Swapping side chains on a minibinder for an Mrr-like domain

The target is a bacterial restriction system protein with an Mrr-like N-terminal domain.

Target sequence: MAMPDFQAVMLPLLTLVSDGKEYRFRDVVETLAQHFELSEEERLELLPSGKAPEFANRVGWATTHLSKARLIERPRRGYLRITERGLSLPGKDRSS

Starting binder: MSEEEEEEQVRVLRRLLRDAFRELDEPEELHAALNKDPPDREEIRRLLKEIIEKNDDPDAAEVIEKMDLSENLELLKEILDDVQYEYYFGEDDE

Structure prediction before any mutation:
């Protein structure tokens, strides 16, 4: 099973946090691992340096790109929250 | 290049990338360029030079000028990924 690249993580991440609450980054990684149905082996896979889990790293890069686009903010280290701009995107602010 | 020189190269690059990530000096553009297929070597070198100039880091400038980028793309990726992980999962959470 191929692990998603960071680009494939971006929309599910934004959707996950779209209720406007603060999320601990570690909890976001775990929830997305469940969303993508990562196997135990994929969850344990490390970057080539051996210093960090590959999937957590991909979630981090997804967050970095979303933050640069001002769709995500970091209220404090290790936490993230969708911005007003992120909430105003089509498909997220639908009421019906 | 000696092992000591390689270790110094890694140390200098890590410092440069930590500074860039902290200042948000386009770390996402560098990450994107490294992940293109094939990697955009001219763009990568340009972005590194911009980061070096903004941070006024002459030691990094010397390292980048001497570095064979085509032989060190994976090293650069590894360092950038490690720095990014430290930023989000750092042991210095307060």
């Amino acid at each position: 099973m191929a692990m998603p690249d960071f680009q494939a993580v971006m929309l599910p991440l934004l959707t996950l946090v779209s209720d406007g609450k603060e999320y601990r980054f570690r909890d976001v990684v775990e929830t997305l691992a469940q969303h993508f149905e990562l196997s135990e082996e994929e969850r344990l896979e490390l970057l080539p340096s051996g210093k960090a889990p590959e999937f957590a790293n991909r979630v981090g890069w997804a967050t970095t790109h979303l933050s640069k686009a001002r769709l995500i903010e970091r209220p404090r280290r290790g936490y993230l929250r969708i911005t007003e701009r992120g909430l105003s995107l089509p498909g997220k602010d639908r009421s019906s | 290049m000696s092992e000591e020189e390689e270790e110094e190269q890694v140390r200098v690059l890590r410092r440069l990338l930590r500074d860039a990530f902290r200042e948000l000096d386009e770390p996402e553009e560098l990450h994107a360029a490294l992940n293109k297929d094939p990697p955009d070597r001219e763009e990568i070198r340009r972005l590194l030079k911009e980061i070096i100039e903004k941070n006024d880091d002459p030691d990094a400038a010397e390292v980048i000028e001497k570095m064979d980028l085509s032989e060190n793309l994976e090293l650069l990726k590894e360092i950038l990924d490690d720095v990014q992980y430290e930023y989000y999962f750092g042991e210095d959470d307060e």

All structures and binding effects described here are computed, and none is measured.

1. The first mutant carries L24A and D81N, and predicted binding holds. Binder Leu24, in a loop, only grazes target Lys68, so alanine has little to lose. In helix 5, Asn81 keeps aspartate's hydrogen bond to target Trp61 and drops the one to target Asn57, suggesting that the charge is dispensable. The starting design remains the parent, the best so far on which each mutant is built.

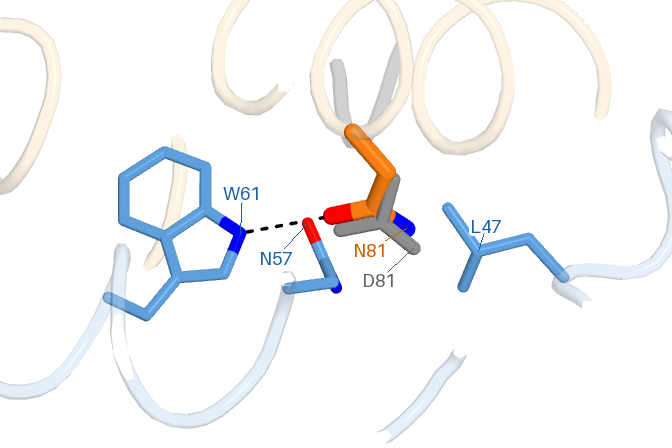
D81N beside target Leu47, Asn57 and Trp61, with the old side chain gray, the new one orange and target residues blue. The close-ups each come from a single predicted structure, whose polar contacts are dashed; only those that persist from model to model count as bonds in the text.

2. With F21H and Y87F, the binder is predicted to bind less tightly. Phe21 in helix 1 rests against target Trp61, which the smaller, more polar histidine hardly reaches. Phe87 in helix 5 lies against target Arg74 as tyrosine does, while binder Glu28 loses its salt bridge to target Lys68. Poorer cover of Trp61 may be the cost, but the swaps cannot be separated, and neither is kept.

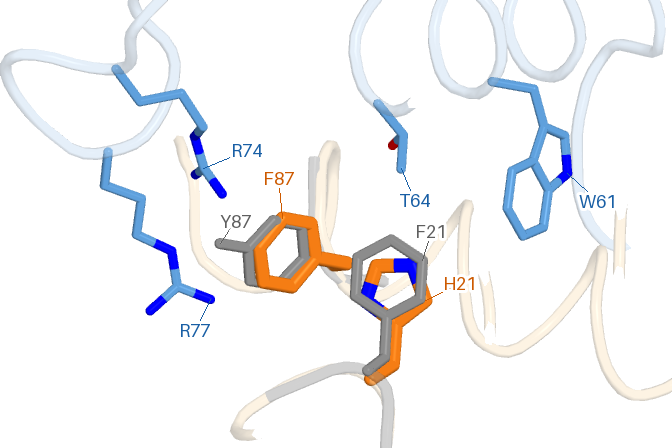
Y87F and F21H with target Trp61, Thr64, Arg74 and Arg77.

3. Mutant Q84N shows enhanced binding in the model. The amide in helix 5, now one carbon shorter, still hydrogen-bonds to target Asn57, including its backbone, and still meets target Trp61. It leaves target Gly60, while binder Asp81 gains contact with target Leu47. Asparagine may make the same bonds with less flexibility to give up. This mutant becomes the parent.

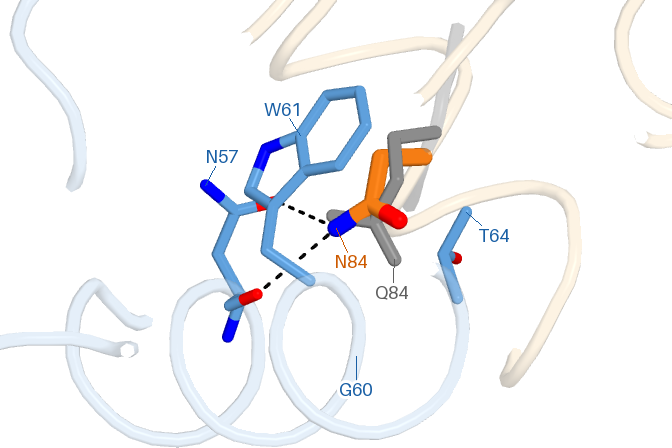
Q84N among target Asn57, Gly60, Trp61 and Thr64.

4. With Y87W, the binder likely ranks below the parent. Tyr87 both leans on and hydrogen-bonds to target Arg74. Tryptophan keeps the packing and extends to target Arg77, but the hydrogen bond goes, as does binder Asp92's packing on Arg77. The larger ring apparently fails to repay these losses, and tyrosine stays.

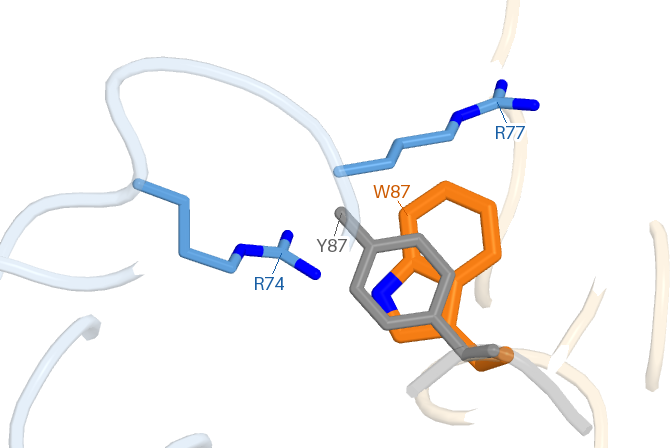
Y87W next to target Arg74 and Arg77.

5. Next comes Y85M, and computed binding holds. Tyr85 in helix 5 covers target Ala52, Pro53 and Ala56; methionine keeps the alanines and exchanges Pro53 for Asn57. This largely nonpolar patch seems to accept a flexible hydrophobic chain as readily as a ring. The parent is unchanged.

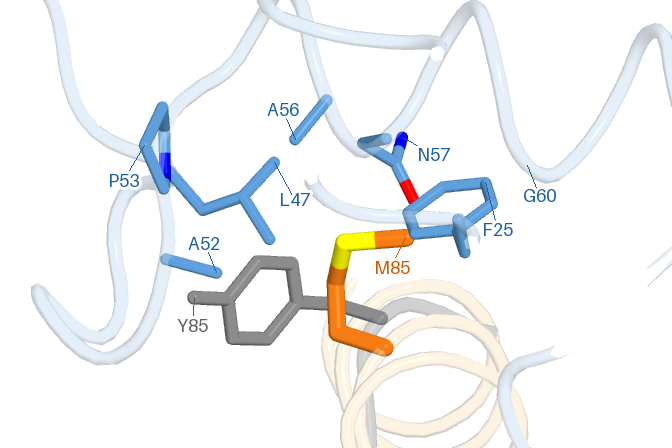
Y85M on the target surface around Ala52, Pro53, Ala56 and Asn57.

6. With L24S and P27A, the binder is expected to bind just as tightly. Serine gives up Leu24's faint contacts with target Thr64, Ser67 and Lys68, and Ala27 in helix 2 skims target Trp61 as proline does. Both positions appear peripheral in this parent, and the pair is set aside.

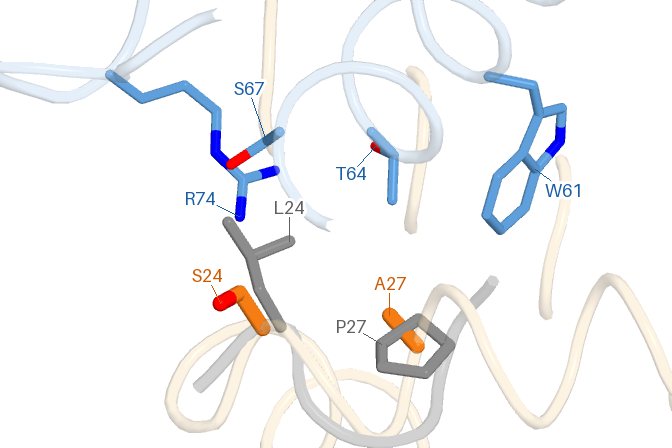
L24S and P27A near target Trp61, Thr64, Ser67 and Arg74.

7. Mutant Y88R has sharply diminished predicted binding. Tyr88 in helix 5 nestles among target Phe25, Gly60, Thr63 and Arg74 and hydrogen-bonds to Thr64, backbone included. Arginine retains a bond to Thr64 but abandons the rest of the pocket and brings positive charge near Arg74. Neighboring binder residues lose contacts too, so the tyrosine probably anchors this stretch of helix. It stays.

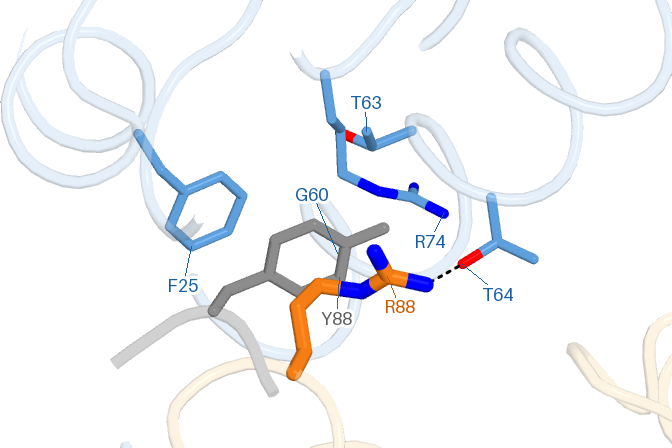
Y88R amid target Phe25, Gly60, Thr63, Thr64 and Arg74.

8. With E28D, the binder likely ranks alongside the parent. Either acid in helix 2 sits against target His65 and Lys68, and aspartate adds a salt bridge to the lysine. An exposed charge pair competes with water, which may be why it brings no clear gain. The swap is not adopted.

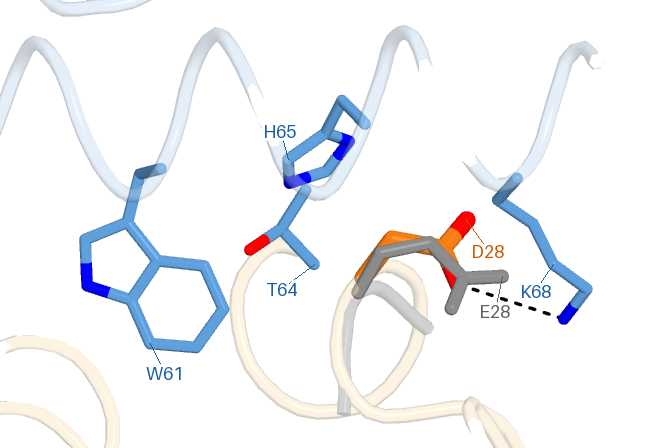
E28D with target Trp61, Thr64, His65 and Lys68.

9. The next pair is Y87W and E91P, and modelled binding holds. Trp87 again lies on target Arg74 without tyrosine's hydrogen bond. In the binder's tail, Glu91 has no lasting partner, and proline merely brushes target Arg77. Since Y87W alone fares worse, proline seems to compensate, perhaps by stiffening the tail, though the contacts do not show how. The parent stands.

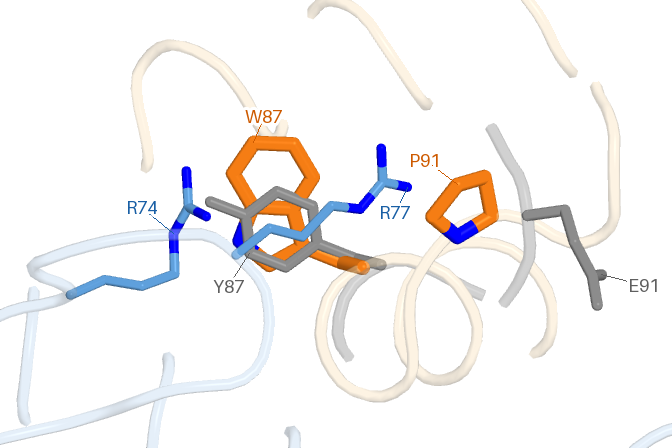
Y87W and E91P near target Arg74 and Arg77.

10. With F21Q and Y88A, the binder is predicted to bind far less tightly. Gln21 loosens phenylalanine's hold on target Trp61 and Thr64. Alanine leaves the Tyr88 pocket nearly empty and cannot supply its hydrogen bonds, and binder Asn84 loses its bonds to target Asn57. Given Y88R, the missing tyrosine is the likelier cause, although Gln21 may contribute. Both swaps are dropped.

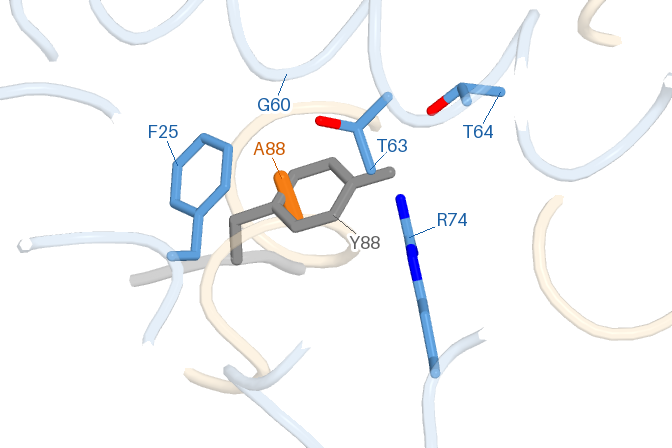
Y88A with target Phe25, Gly60, Thr63, Thr64 and Arg74.

11. Mutant A32S preserves computed binding. Alanine and serine at this helix 2 position both sit at the fringe of target His65, and the added hydroxyl finds no hydrogen bond to the target. The parent keeps alanine.

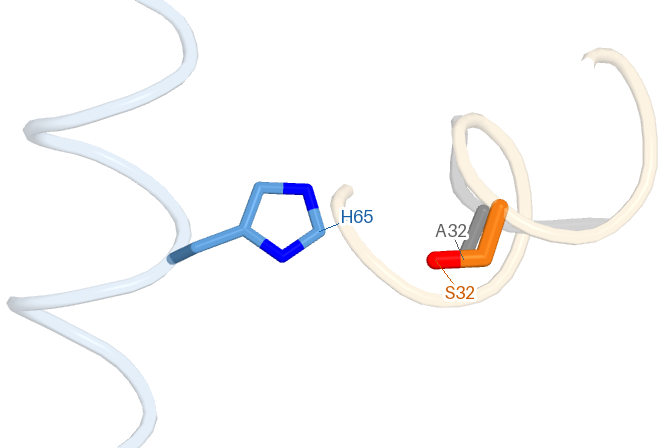
A32S beside target His65.

12. With H31L and N84Q, the binder likely ranks below the parent. His31 in helix 2 fits against target Phe6 and Trp61 and hydrogen-bonds to His65, whereas leucine retains only Trp61. Gln84 adds hydrogen bonds to Trp61, yet it reverses an earlier gain, so a richer contact pattern need not mean a better design. Either swap could be responsible, and neither is kept.

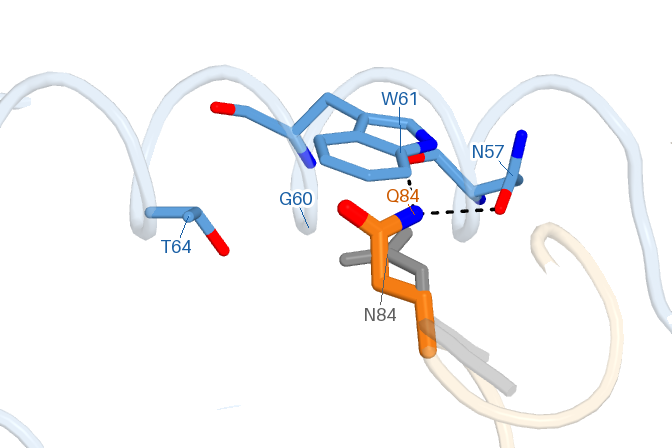
N84Q among target Asn57, Gly60, Trp61 and Thr64.

13. The swaps here are D82N and D92E, and predicted binding worsens. Asp82 in helix 5 hydrogen-bonds to target Ser49, which the neutral asparagine scarcely reaches. In the tail, Asp92 forms a salt bridge with target Arg77 that glutamate loses despite having the same charge. Both charge and reach may matter, though their shares are unknown. The aspartates stay.

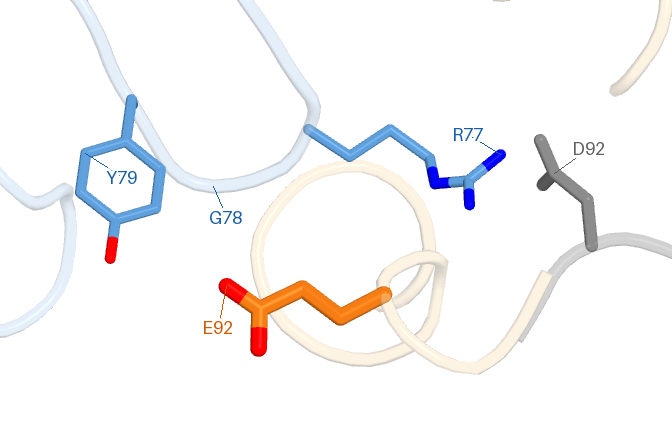
D92E near target Arg77, Gly78 and Tyr79, with the old binder laid onto the new pose.

14. With F21M and F89M, the binder is expected to bind more tightly. Met21 keeps hydrophobic contact with target Trp61, unlike histidine or glutamine, but leaves Thr64. The backbones of binder residues 21 and 22 now hydrogen-bond to target Arg74, and binder Leu24 settles on target Ser67. In helix 5, Met89 holds target Phe25 and Arg26 while releasing Val29 and Ala56. The flexible methionines may let the binder seat differently, though neither can be credited alone. This is the new parent.

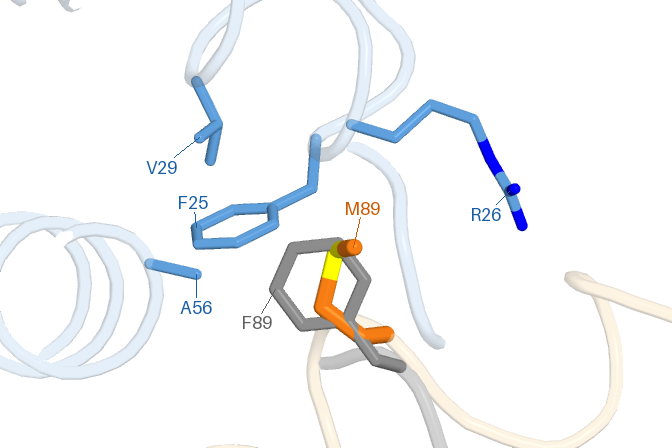
F89M with target Phe25, Arg26, Val29 and Ala56.

15. Mutant L80Y with E91R shows greatly diminished binding in the model. Tyr80 in helix 5 meets target Trp61 as leucine does, and Arg91, like glutamate, has no stable partner. However, the newly gained backbone bonds to target Arg74 and the Ser67 contact disappear. The bulkier ring may shift the binder, or the positive tail may suit this arginine-rich side of the target poorly. Both swaps are discarded.

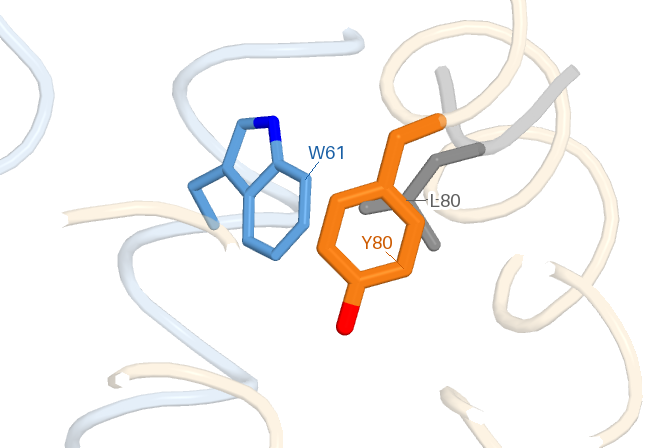
L80Y against target Trp61.

16. With L24S and E28A, the binder likely ranks above the parent. Ser24 relinquishes leucine's contacts with target Ser67 and Arg74, and Ala28 keeps contact with target Lys68 but loses His65 and the salt bridge. Binder Asp25 and Glu29 now pack against Lys68, and Asp25 pairs with target Arg70. Meanwhile, binder Met21 leaves target Trp61, and the backbone bonds from residues 21 and 22 vanish. Smaller side chains may let helix 2 resettle. L24S brings no gain in its earlier pairing, but the parent differs, so credit stays with the pair, which is carried forward.

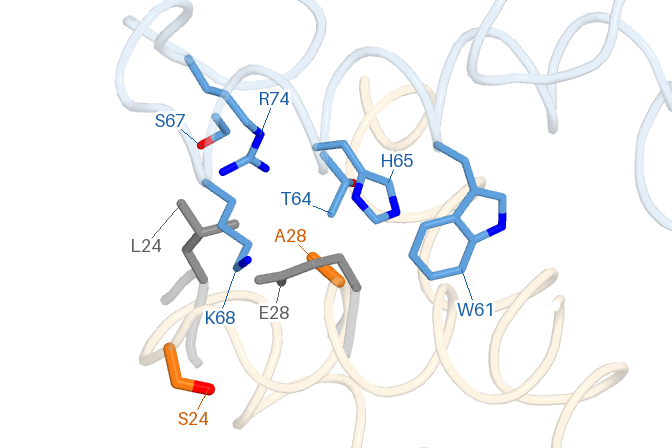
E28A and L24S near target His65, Ser67, Lys68 and Arg74.

17. The swap is D93E, and computed binding holds. Neither acid at this position in the binder's tail makes a persistent target contact, so the extra length probably goes unnoticed. The parent is retained.

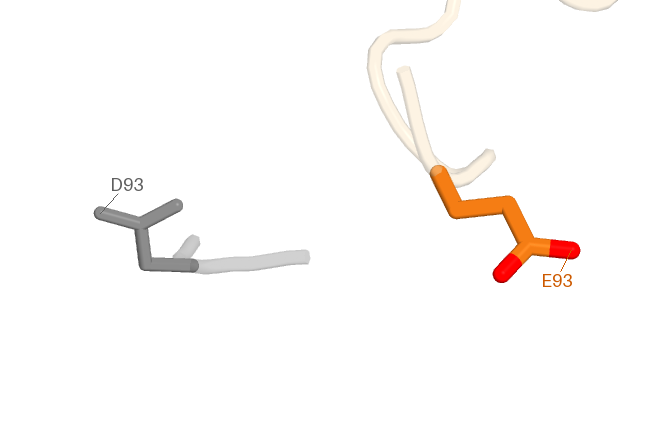
D93E, with the old binder laid onto the new pose and no target residue close enough to draw.

The best design is mutant 16, which carries F21M, L24S, E28A, Q84N and F89M. It is predicted to bind far better than the start, with a confidently modelled interface.

Final binder: MSEEEEEEQVRVLRRLLRDAMRESDEPAELHAALNKDPPDREEIRRLLKEIIEKNDDPDAAEVIEKMDLSENLELLKEILDDVNYEYYMGEDDE

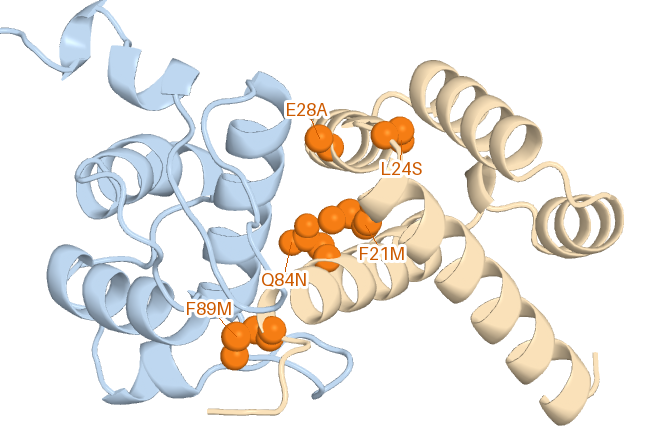
The final complex, with the target pale blue, the binder pale orange and side chains that differ from the start as orange spheres.

The predictions favor an interface built on helix 5, above all on binder Tyr88, whose ring fills the pocket by target Phe25 and Thr63 while it hydrogen-bonds to Thr64. Around target Trp61, they favor the binder's polar His31 ring, compact Leu80 and short Asn84 amide, which in the final model bonds to target Thr64 and the Gly60 backbone. Binder positions 85 and 89 suit hydrophobic side chains, with methionine acceptable at both, and tyrosine is the safest choice at 87 against target Arg74. Asp82 is worth keeping beside target Ser49, as are the acids Asp25 and Glu29 facing target Arg70 and Lys68, together with small residues at 24 and 28.

The clearest thing to avoid is replacing Tyr88 with a positive or tiny side chain. Paired swaps also caution, less directly, against polar residues at binder position 21, leucine at 31, and a bulky ring at 80 combined with positive charge at 91.